# Shaping a minibinder against mouse Prolactin-3B1

The target is mouse Prolactin-3B1: LPNYRLPTESLYQRVIVVSHNAHDLASKAFMEFEMKFGRTAWTYGLMLSPCHTAAILTPENSEQVHQTTSEDLLKVSITILQAWEEPLKHMVAAVAALPHVPDTLLSRTKELEERIQGLLEGLKIIFNRVYPGAVASDYTFWSAWSDLQSSDESTKNSALRTLWRCVRRDTHKVDNYLKVLKCRDVHNNNC

The starting minibinder is: SILEEIDELEKHVDEHFKGDPEAYKDLKRFIKKLRELAEKYSPEEQAEILTKFLMGEDKGEGAFFAPFQDDFRLTSENFDRMLALALHLLRLLQ

A model of the two together, with the target as the first chain:
């Protein structure tokens, strides 16, 4: 029997749909968390804690993205998503433990974890198909676990706030890189 | 009033970002856009537009915050600061 595989174009289309969904979930959960559990002091949002993914070197503007190879864009996208596997598991647990947590926030957090896992799997399939024998990337260490387990609600909420801001930003980065990859490698820059 | 609060937000941007000219320029442009929002729309419409921006739904041509929806601005720290300003105003409109 023939062994059927989705065409590469179809895989890119599917992962882009999943990445849009992931960023949408992250944005909605970010806003929902901030409105229910965030501090009212807006000056806090002006002084940003660094994201654990800041150690991942990413192209930061259109010029840098265009100078980055398709292989490296796909690699960095996989690295970013790998950096979120463990934190998202802990975020689900931490959100579930919040007092009076809205069902929508918990469900969006769980769904985001599922979307990130599916997206990572899809990107690995594309990467292994297009760059057989290449090594994807090193994983990123996340050290803020103890803050999510803190008995101090301020410490726990600050850690969650940082994670929601960062996952929104990182899902957007991956979404942008995937759009560039599809345009470049499927549509031959005809977008 | 919302306009008085936008004046207060601008004062804090002036205090904290004059030493970072690119961030300062962008944040001042965003404050001007928030003033436009307050001047052109009812409080209910303001809340709806801010909600869409915060949820990542204020996208495409014609979106109110379209000048700030450049793909790589959306992933910058300065965009995170714009979200914080928008969130503050939305809390006041609630």
């Amino acid at each position: 029997l023939p062994n059927y595989r989705l065409p590469t174009e179809s895989l890119y289309q599917r992962v882009i749909v999943v990445s849009h969904n992931a960023h949408d979930l992250a944005s909605k959960a970010f806003m929902e968390f901030e409105m229910k559990f965030g501090r009212t002091a807006w000056t806090y949002g002006l002084m940003l804690s660094p994201c654990h993914t800041a150690a991942i070197l990413t192209p930061e503007n259109s010029e840098q993205v265009h100078q980055t190879t398709s292989e490296d864009l796909l690699k960095v996208s996989i690295t970013i998503l790998q950096a979120w596997e463990e934190p998202l598991k802990h975020m689900v647990a931490a959100v579930a433990a919040l007092p009076h947590v809205p069902d929508t926030l918990l469900s969006r957090t769980k769904e985001l974890e599922e979307r990130i896992q599916g997206l990572l799997e899809g990107l690995k399939i594309i990467f292994n198909r297009v760059y057989p024998g290449a090594v994807a990337s090193d994983y990123t260490f996340w050290s803020a676990w103890s803050d999510l387990q803190s008995s101090d609600e301020s410490t726990k909420n600050s850690a969650l706030r940082t994670l929601w801001r960062c996952v929104r930003r990182d899902t957007h980065k991956v979404d942008n890189y995937l759009k560039v990859l599809k345009c470049r490698d499927v549509h031959n820059n005809n977008c | 009033s919302i306009l008085e609060e936008i004046d207060e937000l601008e004062k804090h941007v002036d205090e904290h970002f004059k030493g970072d000219p690119e961030a300062y320029k962008d944040l001042k442009r965003f404050i001007k856009k928030l003033r436009e929002l307050a001047e052109k729309y009812s409080p209910e419409e303001q809340a709806e537009i801010l909600t869409k921006f915060l949820m990542g739904e204020d996208k495409g041509e014609g979106a109110f915050f379209a000048p700030f929806q450049d793909d790589f601005r959306l992933t910058s720290e300065n965009f995170d600061r714009m979200l914080a300003l928008a969130l503050h105003l939305l809390r006041l409109l609630q």

All structures and binding effects described here are predicted by computation, and none has been measured.

## The contacts around target Met31 and Trp42

Round 1 changes binder methionine 55 to leucine and is predicted to improve binding. From the binder's third helix, either side chain rests against target Lys28 and Met31. With the partners unchanged, the benefit may come from leucine covering the same surface with a less flexible hydrophobic group. Elsewhere, binder Asp80 gains a salt bridge to target Arg169. This variant becomes the baseline, the design on which further mutations are made.

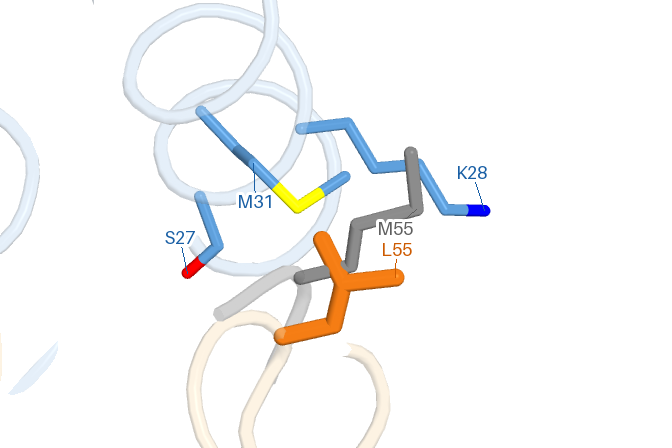
Methionine 55 to leucine, with the old side chain in gray, the new one in orange and target Ser27, Lys28 and Met31 in blue. The close-ups each come from a single predicted structure, whose polar contacts are dashed; the text goes by what most predictions agree on, which may be fewer bonds.

In round 2, histidine 12 to tyrosine leaves predicted binding about the same. The histidine, in the binder's first helix, touches target Trp42, while tyrosine also reaches Thr43, Leu46 and Met47. The wider footprint brings no clear benefit, so the baseline keeps histidine.

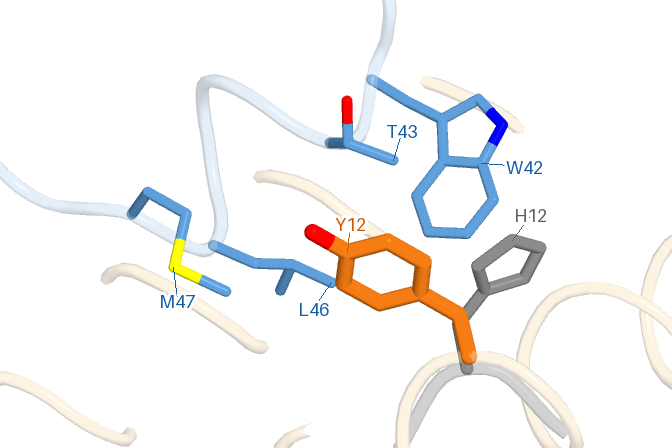
Histidine 12 to tyrosine, beside target Trp42, Thr43, Leu46 and Met47.

## The fourth helix and its neighbors

Round 3 combines glutamate 77 to glutamine, aspartate 80 to glutamine and leucine 83 to glutamine, and the result is expected to be a weaker binder. All sit in the binder's fourth helix. Position 77 still touches target Leu48, but position 80 trades salt bridges with target Arg165, Arg168 and Arg169 for a hydrogen bond to Arg165. Gln83 only grazes Arg168, against which the leucine rests. Losing a negative charge beside an arginine cluster is a plausible cause, though no mutation is tested alone. The set is dropped.

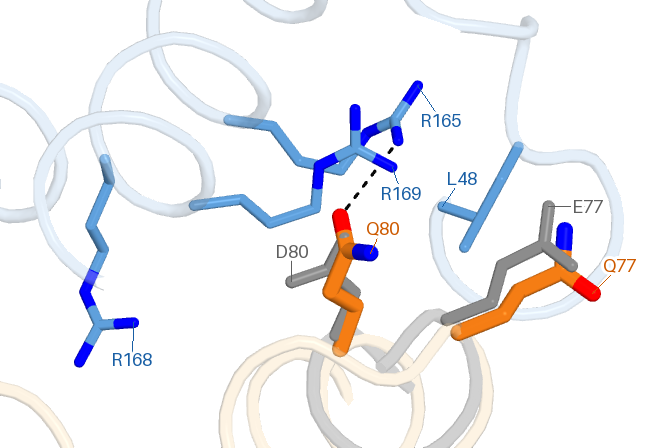
Aspartate 80 to glutamine and glutamate 77 to glutamine, with target Leu48, Arg165, Arg168 and Arg169.

Arginine 91 to tyrosine, in round 4, is predicted to weaken binding slightly and is not kept. Near the end of the fourth helix, both residues touch target Met35 and hydrogen-bond to the backbone of Glu34. Tyrosine adds a hydrogen bond to the Glu34 side chain and packing against Glu34 and Arg39. A positive charge may simply suit that glutamate better, although binder Asp80 also loses its salt bridge to target Arg169.

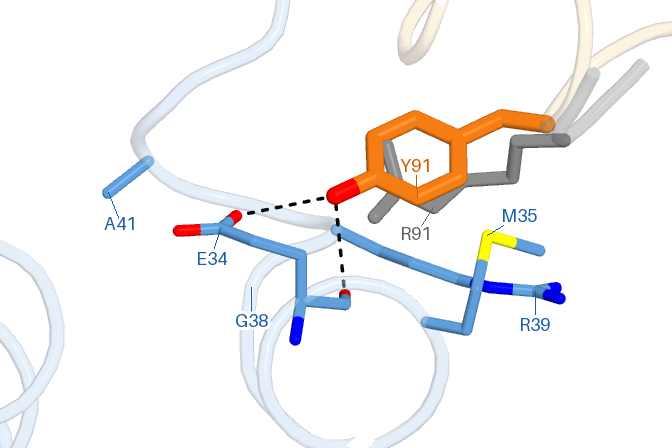
Arginine 91 to tyrosine, near target Glu34, Met35 and Arg39.

Round 5 tries histidine 12 to methionine, with no real change in predicted binding. The flexible side chain keeps the contact with target Trp42 and adds Thr43. As with tyrosine, extra reach from the first helix is not enough to displace the baseline.

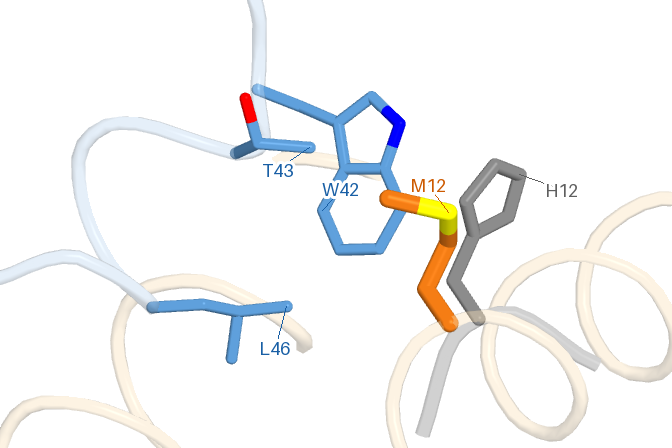
Histidine 12 to methionine, beside target Trp42, Thr43 and Leu46.

Round 6 brings together leucine 55 to tyrosine, threonine 75 to tryptophan and alanine 84 to tryptophan, and the variant is predicted to bind far worse. Tyr55 retains target Lys28 and Met31. In the loop before the fourth helix, Thr75 lies against target His172 and Lys173, whereas Trp75 leaves His172, hydrogen-bonds to Glu60 and spreads over Arg169, Lys173, Asn176 and Tyr177. Trp84 presses on target Trp42 and Gly45, which alanine hardly reaches.

Meanwhile, binder Thr51 loses target Met31, Phe79 loses Arg168, and the salt bridge from Asp80 to Arg168 disappears. The added bulk may disturb the fit of the surrounding interface, but the blame cannot be assigned to any single ring. None is carried forward.

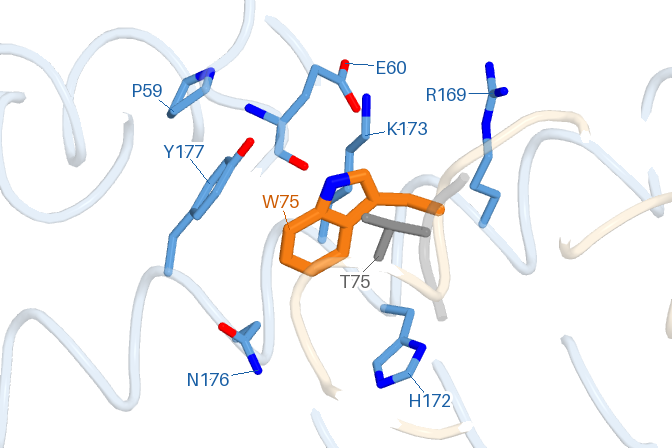
Threonine 75 to tryptophan, among target Glu60, Arg169, His172, Lys173, Asn176 and Tyr177.

Round 7 combines histidine 12 to tyrosine, phenylalanine 79 to tyrosine and leucine 87 to phenylalanine, and is predicted to strengthen binding slightly. Tyr12 extends from target Trp42 to Thr43 and Leu46, and Tyr79 lies against target Arg168 as phenylalanine does. In the fourth helix, Phe87 keeps leucine's contacts with target Phe30 and Glu34 and adds Met31 and Met35. Aromatic rings often pair well with methionines, but this mutation is not isolated, and Tyr12 alone makes little difference. All three enter the baseline.

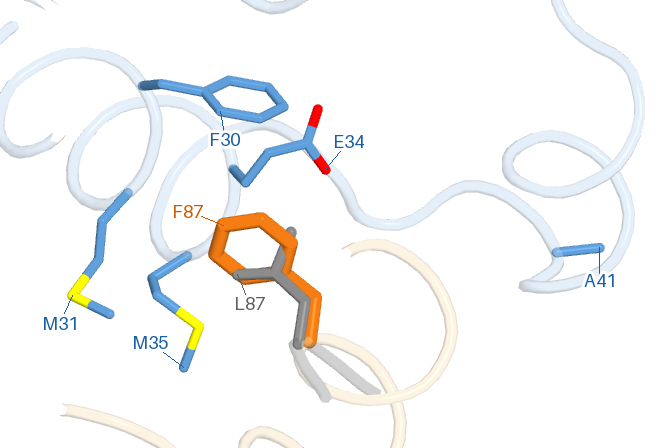
Leucine 87 to phenylalanine, with target Phe30, Met31, Glu34 and Met35.

## The loop facing target His172

In round 8, phenylalanine 72 to aspartate is predicted to bind about as well as the baseline. The loop phenylalanine touches target Asn61, Ser62, Val65, Asn176 and Tyr177, while aspartate merely brushes Asn61 and Ser62. The contacts do not explain why so much packing can go at so little cost. Phe72 stays.

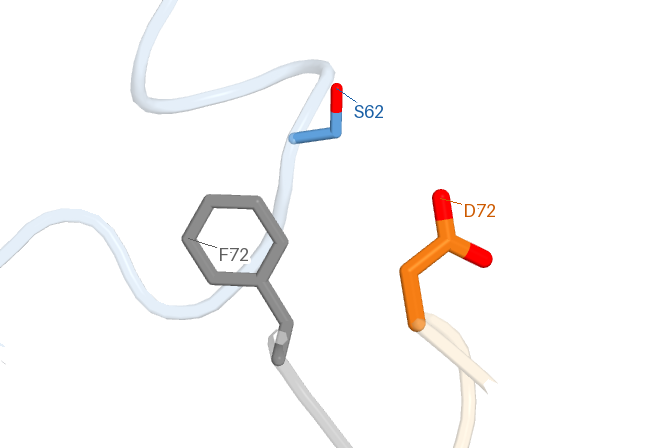
Phenylalanine 72 to aspartate near target Ser62, with the old binder laid onto the new pose.

Round 9 changes leucine 74 to glutamine, giving what is expected to be a stronger binder. Both residues lie against target His172 and use their backbone to hydrogen-bond to Arg168. Nearby, binder Asp71 gains a hydrogen bond to His172, while Phe72 loses touch with target Tyr177. A polar side chain may suit these polar surroundings better and let the loop settle differently. Gln74 joins the baseline.

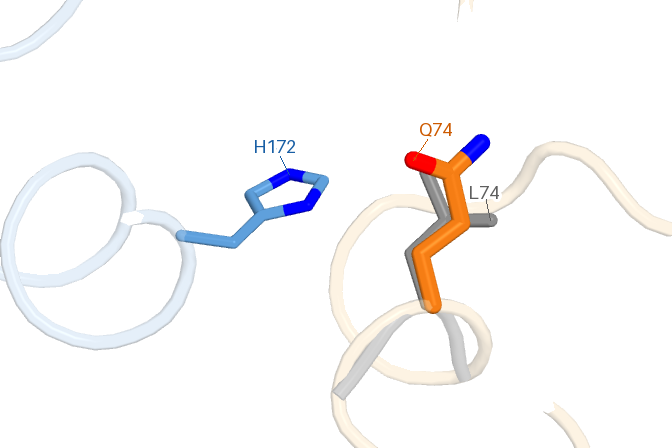
Leucine 74 to glutamine, beside target His172.

## The side chains around target Trp42

Histidine 88 to lysine, in round 10, has little effect on predicted binding and is set aside. Either residue reaches target Trp42 from the fourth helix, so lysine's long hydrocarbon stem can apparently stand in for the histidine ring.

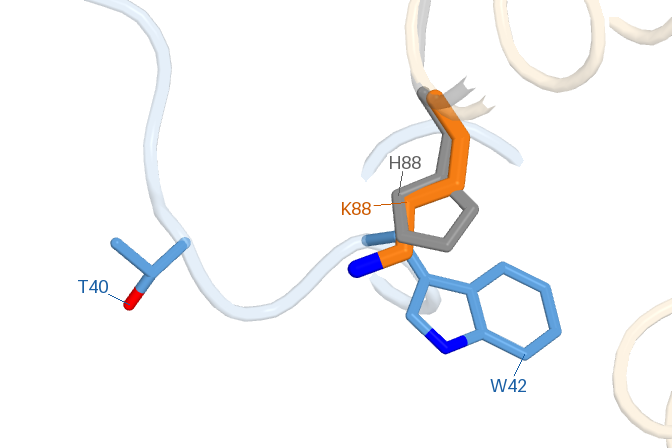
Histidine 88 to lysine, near target Thr40 and Trp42.

Round 11 changes leucine 9 to methionine, and predicted binding holds steady. This first-helix position meets target Trp42 with either hydrophobic side chain, and no other contact shifts. The baseline retains leucine.

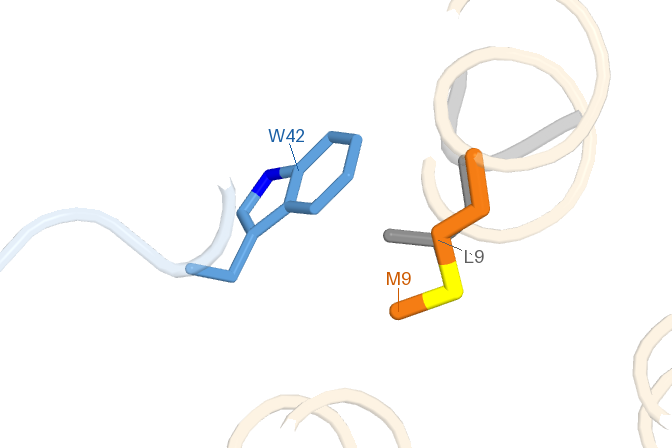
Leucine 9 to methionine, beside target Trp42.

Round 12 groups leucine 9 to isoleucine, tyrosine 79 to tryptophan and histidine 88 to tryptophan, and the variant is expected to bind much like the baseline. Positions 9 and 88 stay on target Trp42, while Trp79 keeps little of tyrosine's contact with target Arg168. Binder Arg91 picks up target Gly38 and Arg39, but Tyr12 loses Thr43 and Phe17 loses Leu46. Gains and losses may cancel, or each may be small. The baseline is unchanged.

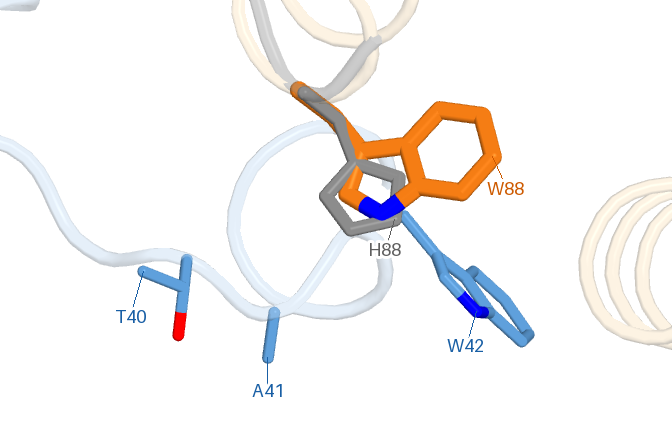
Histidine 88 to tryptophan, with target Thr40, Ala41 and Trp42.

## The polar loop and the hydrophobic helix faces

In round 13, threonine 75 to aspartate makes no clear difference to predicted binding. Aspartate preserves the packing against target His172 and Lys173 and adds a hydrogen bond to His172. Binder Asp71, however, gives up its own bond to that histidine, along with its links to target Asn176 and Lys179. The loop seems to exchange one set of polar contacts for another, and Thr75 remains.

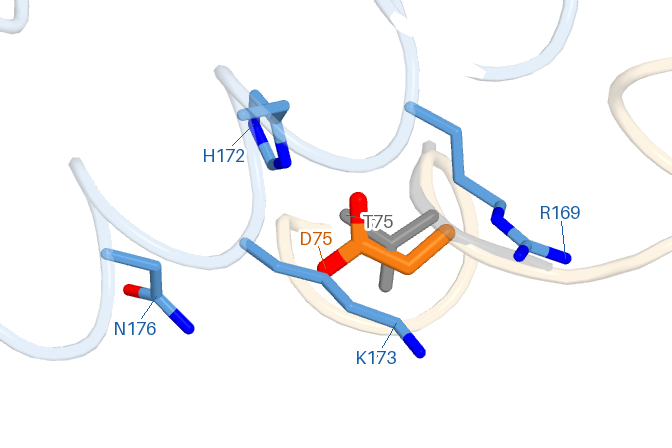
Threonine 75 to aspartate, among target Arg169, His172, Lys173 and Asn176.

Leucine 90 to valine, in round 14, leaves expected binding where it is. The shorter side chain still reaches target Met35 from the fourth helix, and binder Phe87 gains contact with that methionine too. The position appears to tolerate a smaller hydrophobic residue, but the baseline keeps leucine.

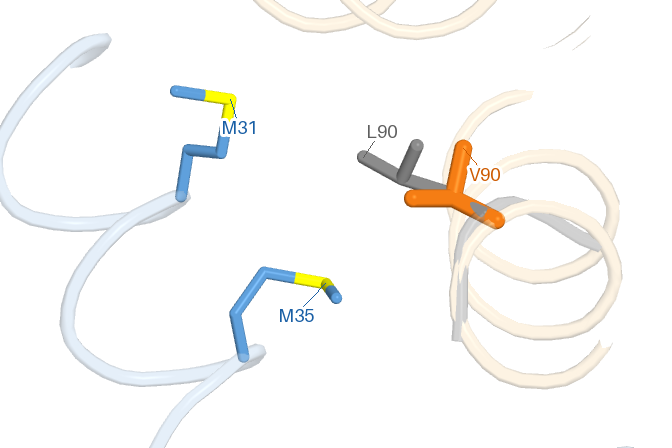
Leucine 90 to valine, near target Met31 and Met35.

Round 15 changes leucine 54 to valine and is predicted to improve binding. Both residues touch target Met31 from the third helix. The differences lie elsewhere, as binder Leu55, Arg91 and Gln94 gain contacts with target Ser27, Gly38 and Met35, respectively. A smaller residue may let the helices sit more snugly, although these same contacts also appear in rounds with no predicted benefit. Val54 is carried forward.

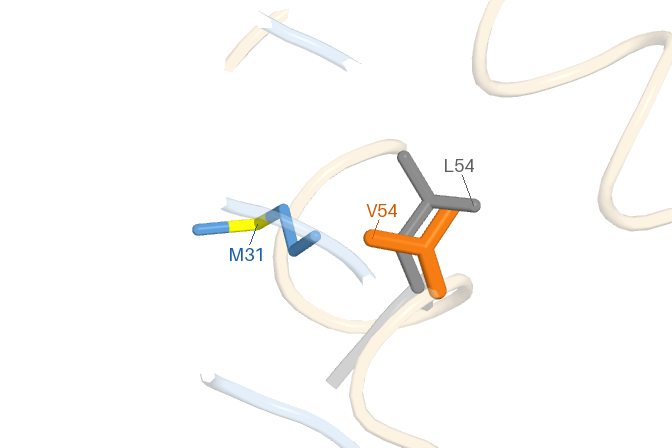
Leucine 54 to valine, beside target Met31.

With glutamine 74 to aspartate, round 16 is predicted to bind about equally well, so Gln74 stays. Aspartate keeps the backbone hydrogen bond to target Arg168 and the packing against His172, and it also hydrogen-bonds to that histidine. As in round 13, binder Asp71 loses its bonds to target His172, Asn176 and Lys179. Having a hydrogen bond to His172 may matter more than which loop residue supplies it.

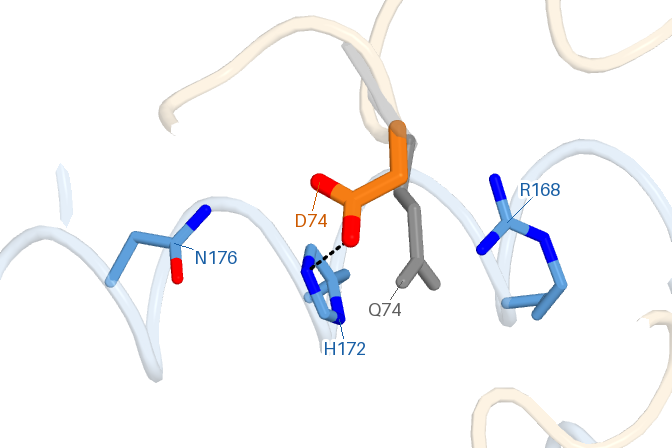
Glutamine 74 to aspartate, with target Arg168, His172 and Asn176.

Round 17 tries leucine 85 to methionine, and predicted binding scarcely moves. Leucine spans target Trp42 and Leu46 from the fourth helix, whereas methionine touches only Leu46. Other binder residues cover Trp42, which may soften the loss. The mutation is not kept.

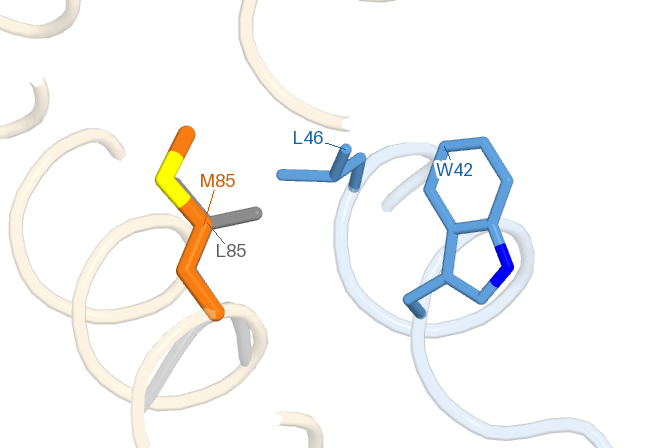
Leucine 85 to methionine, near target Trp42 and Leu46.

Round 18 repeats leucine 9 to methionine on the baseline that now carries Val54, again with no appreciable change in predicted binding. Contact with target Trp42 persists, and binder Phe17 gains target Met47. Leu9 remains in place.

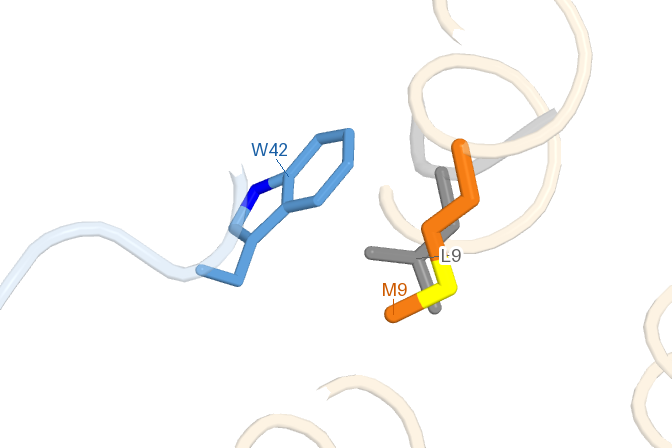
Leucine 9 to methionine, next to target Trp42.

In round 19, leucine 55 to glutamine is predicted to impair binding. Glutamine still meets target Lys28 and Met31 but loses Ser27, and a new salt bridge from binder Glu57 to Lys28 does not make up the difference. A polar amide is probably a poor partner for Met31 and the hydrocarbon stem of Lys28. Glutamine is also long and flexible, like the starting methionine, which fits a preference for a compact hydrophobic residue. The baseline keeps leucine.

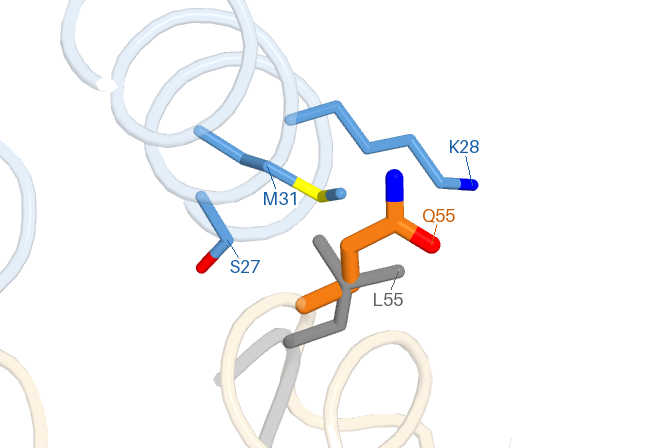
Leucine 55 to glutamine, with target Ser27, Lys28 and Met31.

## The interface as a whole

The best design in the series is: SILEEIDELEKYVDEHFKGDPEAYKDLKRFIKKLRELAEKYSPEEQAEILTKFVLGEDKGEGAFFAPFQDDFRQTSENYDRMLALAFHLLRLLQ

It differs from the start by Tyr12, Val54, Leu55, Gln74, Tyr79 and Phe87, and is predicted to bind far better.

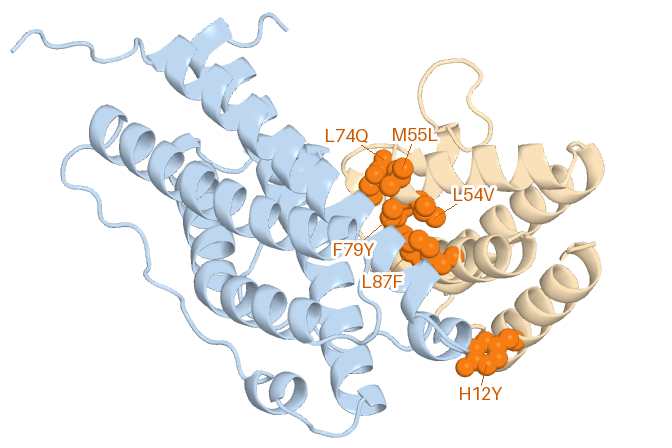
The final complex, with the target in pale blue, the binder in pale orange and the side chains that differ from the start as orange spheres.

Against target Met31, the predictions favor compact hydrophobic side chains, with valine at binder position 54 and leucine at 55. Phenylalanine at 87 covers the same patch, though its support comes only from a slight gain shared with Tyr12 and Tyr79. Around target Trp42, binder positions 9, 12, 85 and 88 accept varied side chains that offer some nonpolar surface.

On the polar side, the predictions favor glutamine or aspartate at binder position 74, in a loop that hydrogen-bonds to target His172. They also support keeping Asp80 and Leu83 against the target's arginine cluster, on the evidence of a combined change, and mildly prefer Arg91 to tyrosine beside target Glu34.

The changes to avoid are glutamine at 55, glutamines together at 77, 80 and 83, and large aromatics together at 55, 75 and 84. In these models, a side chain that touches more of the target often brings no benefit, while modest adjustments of size and polarity give the clearest gains.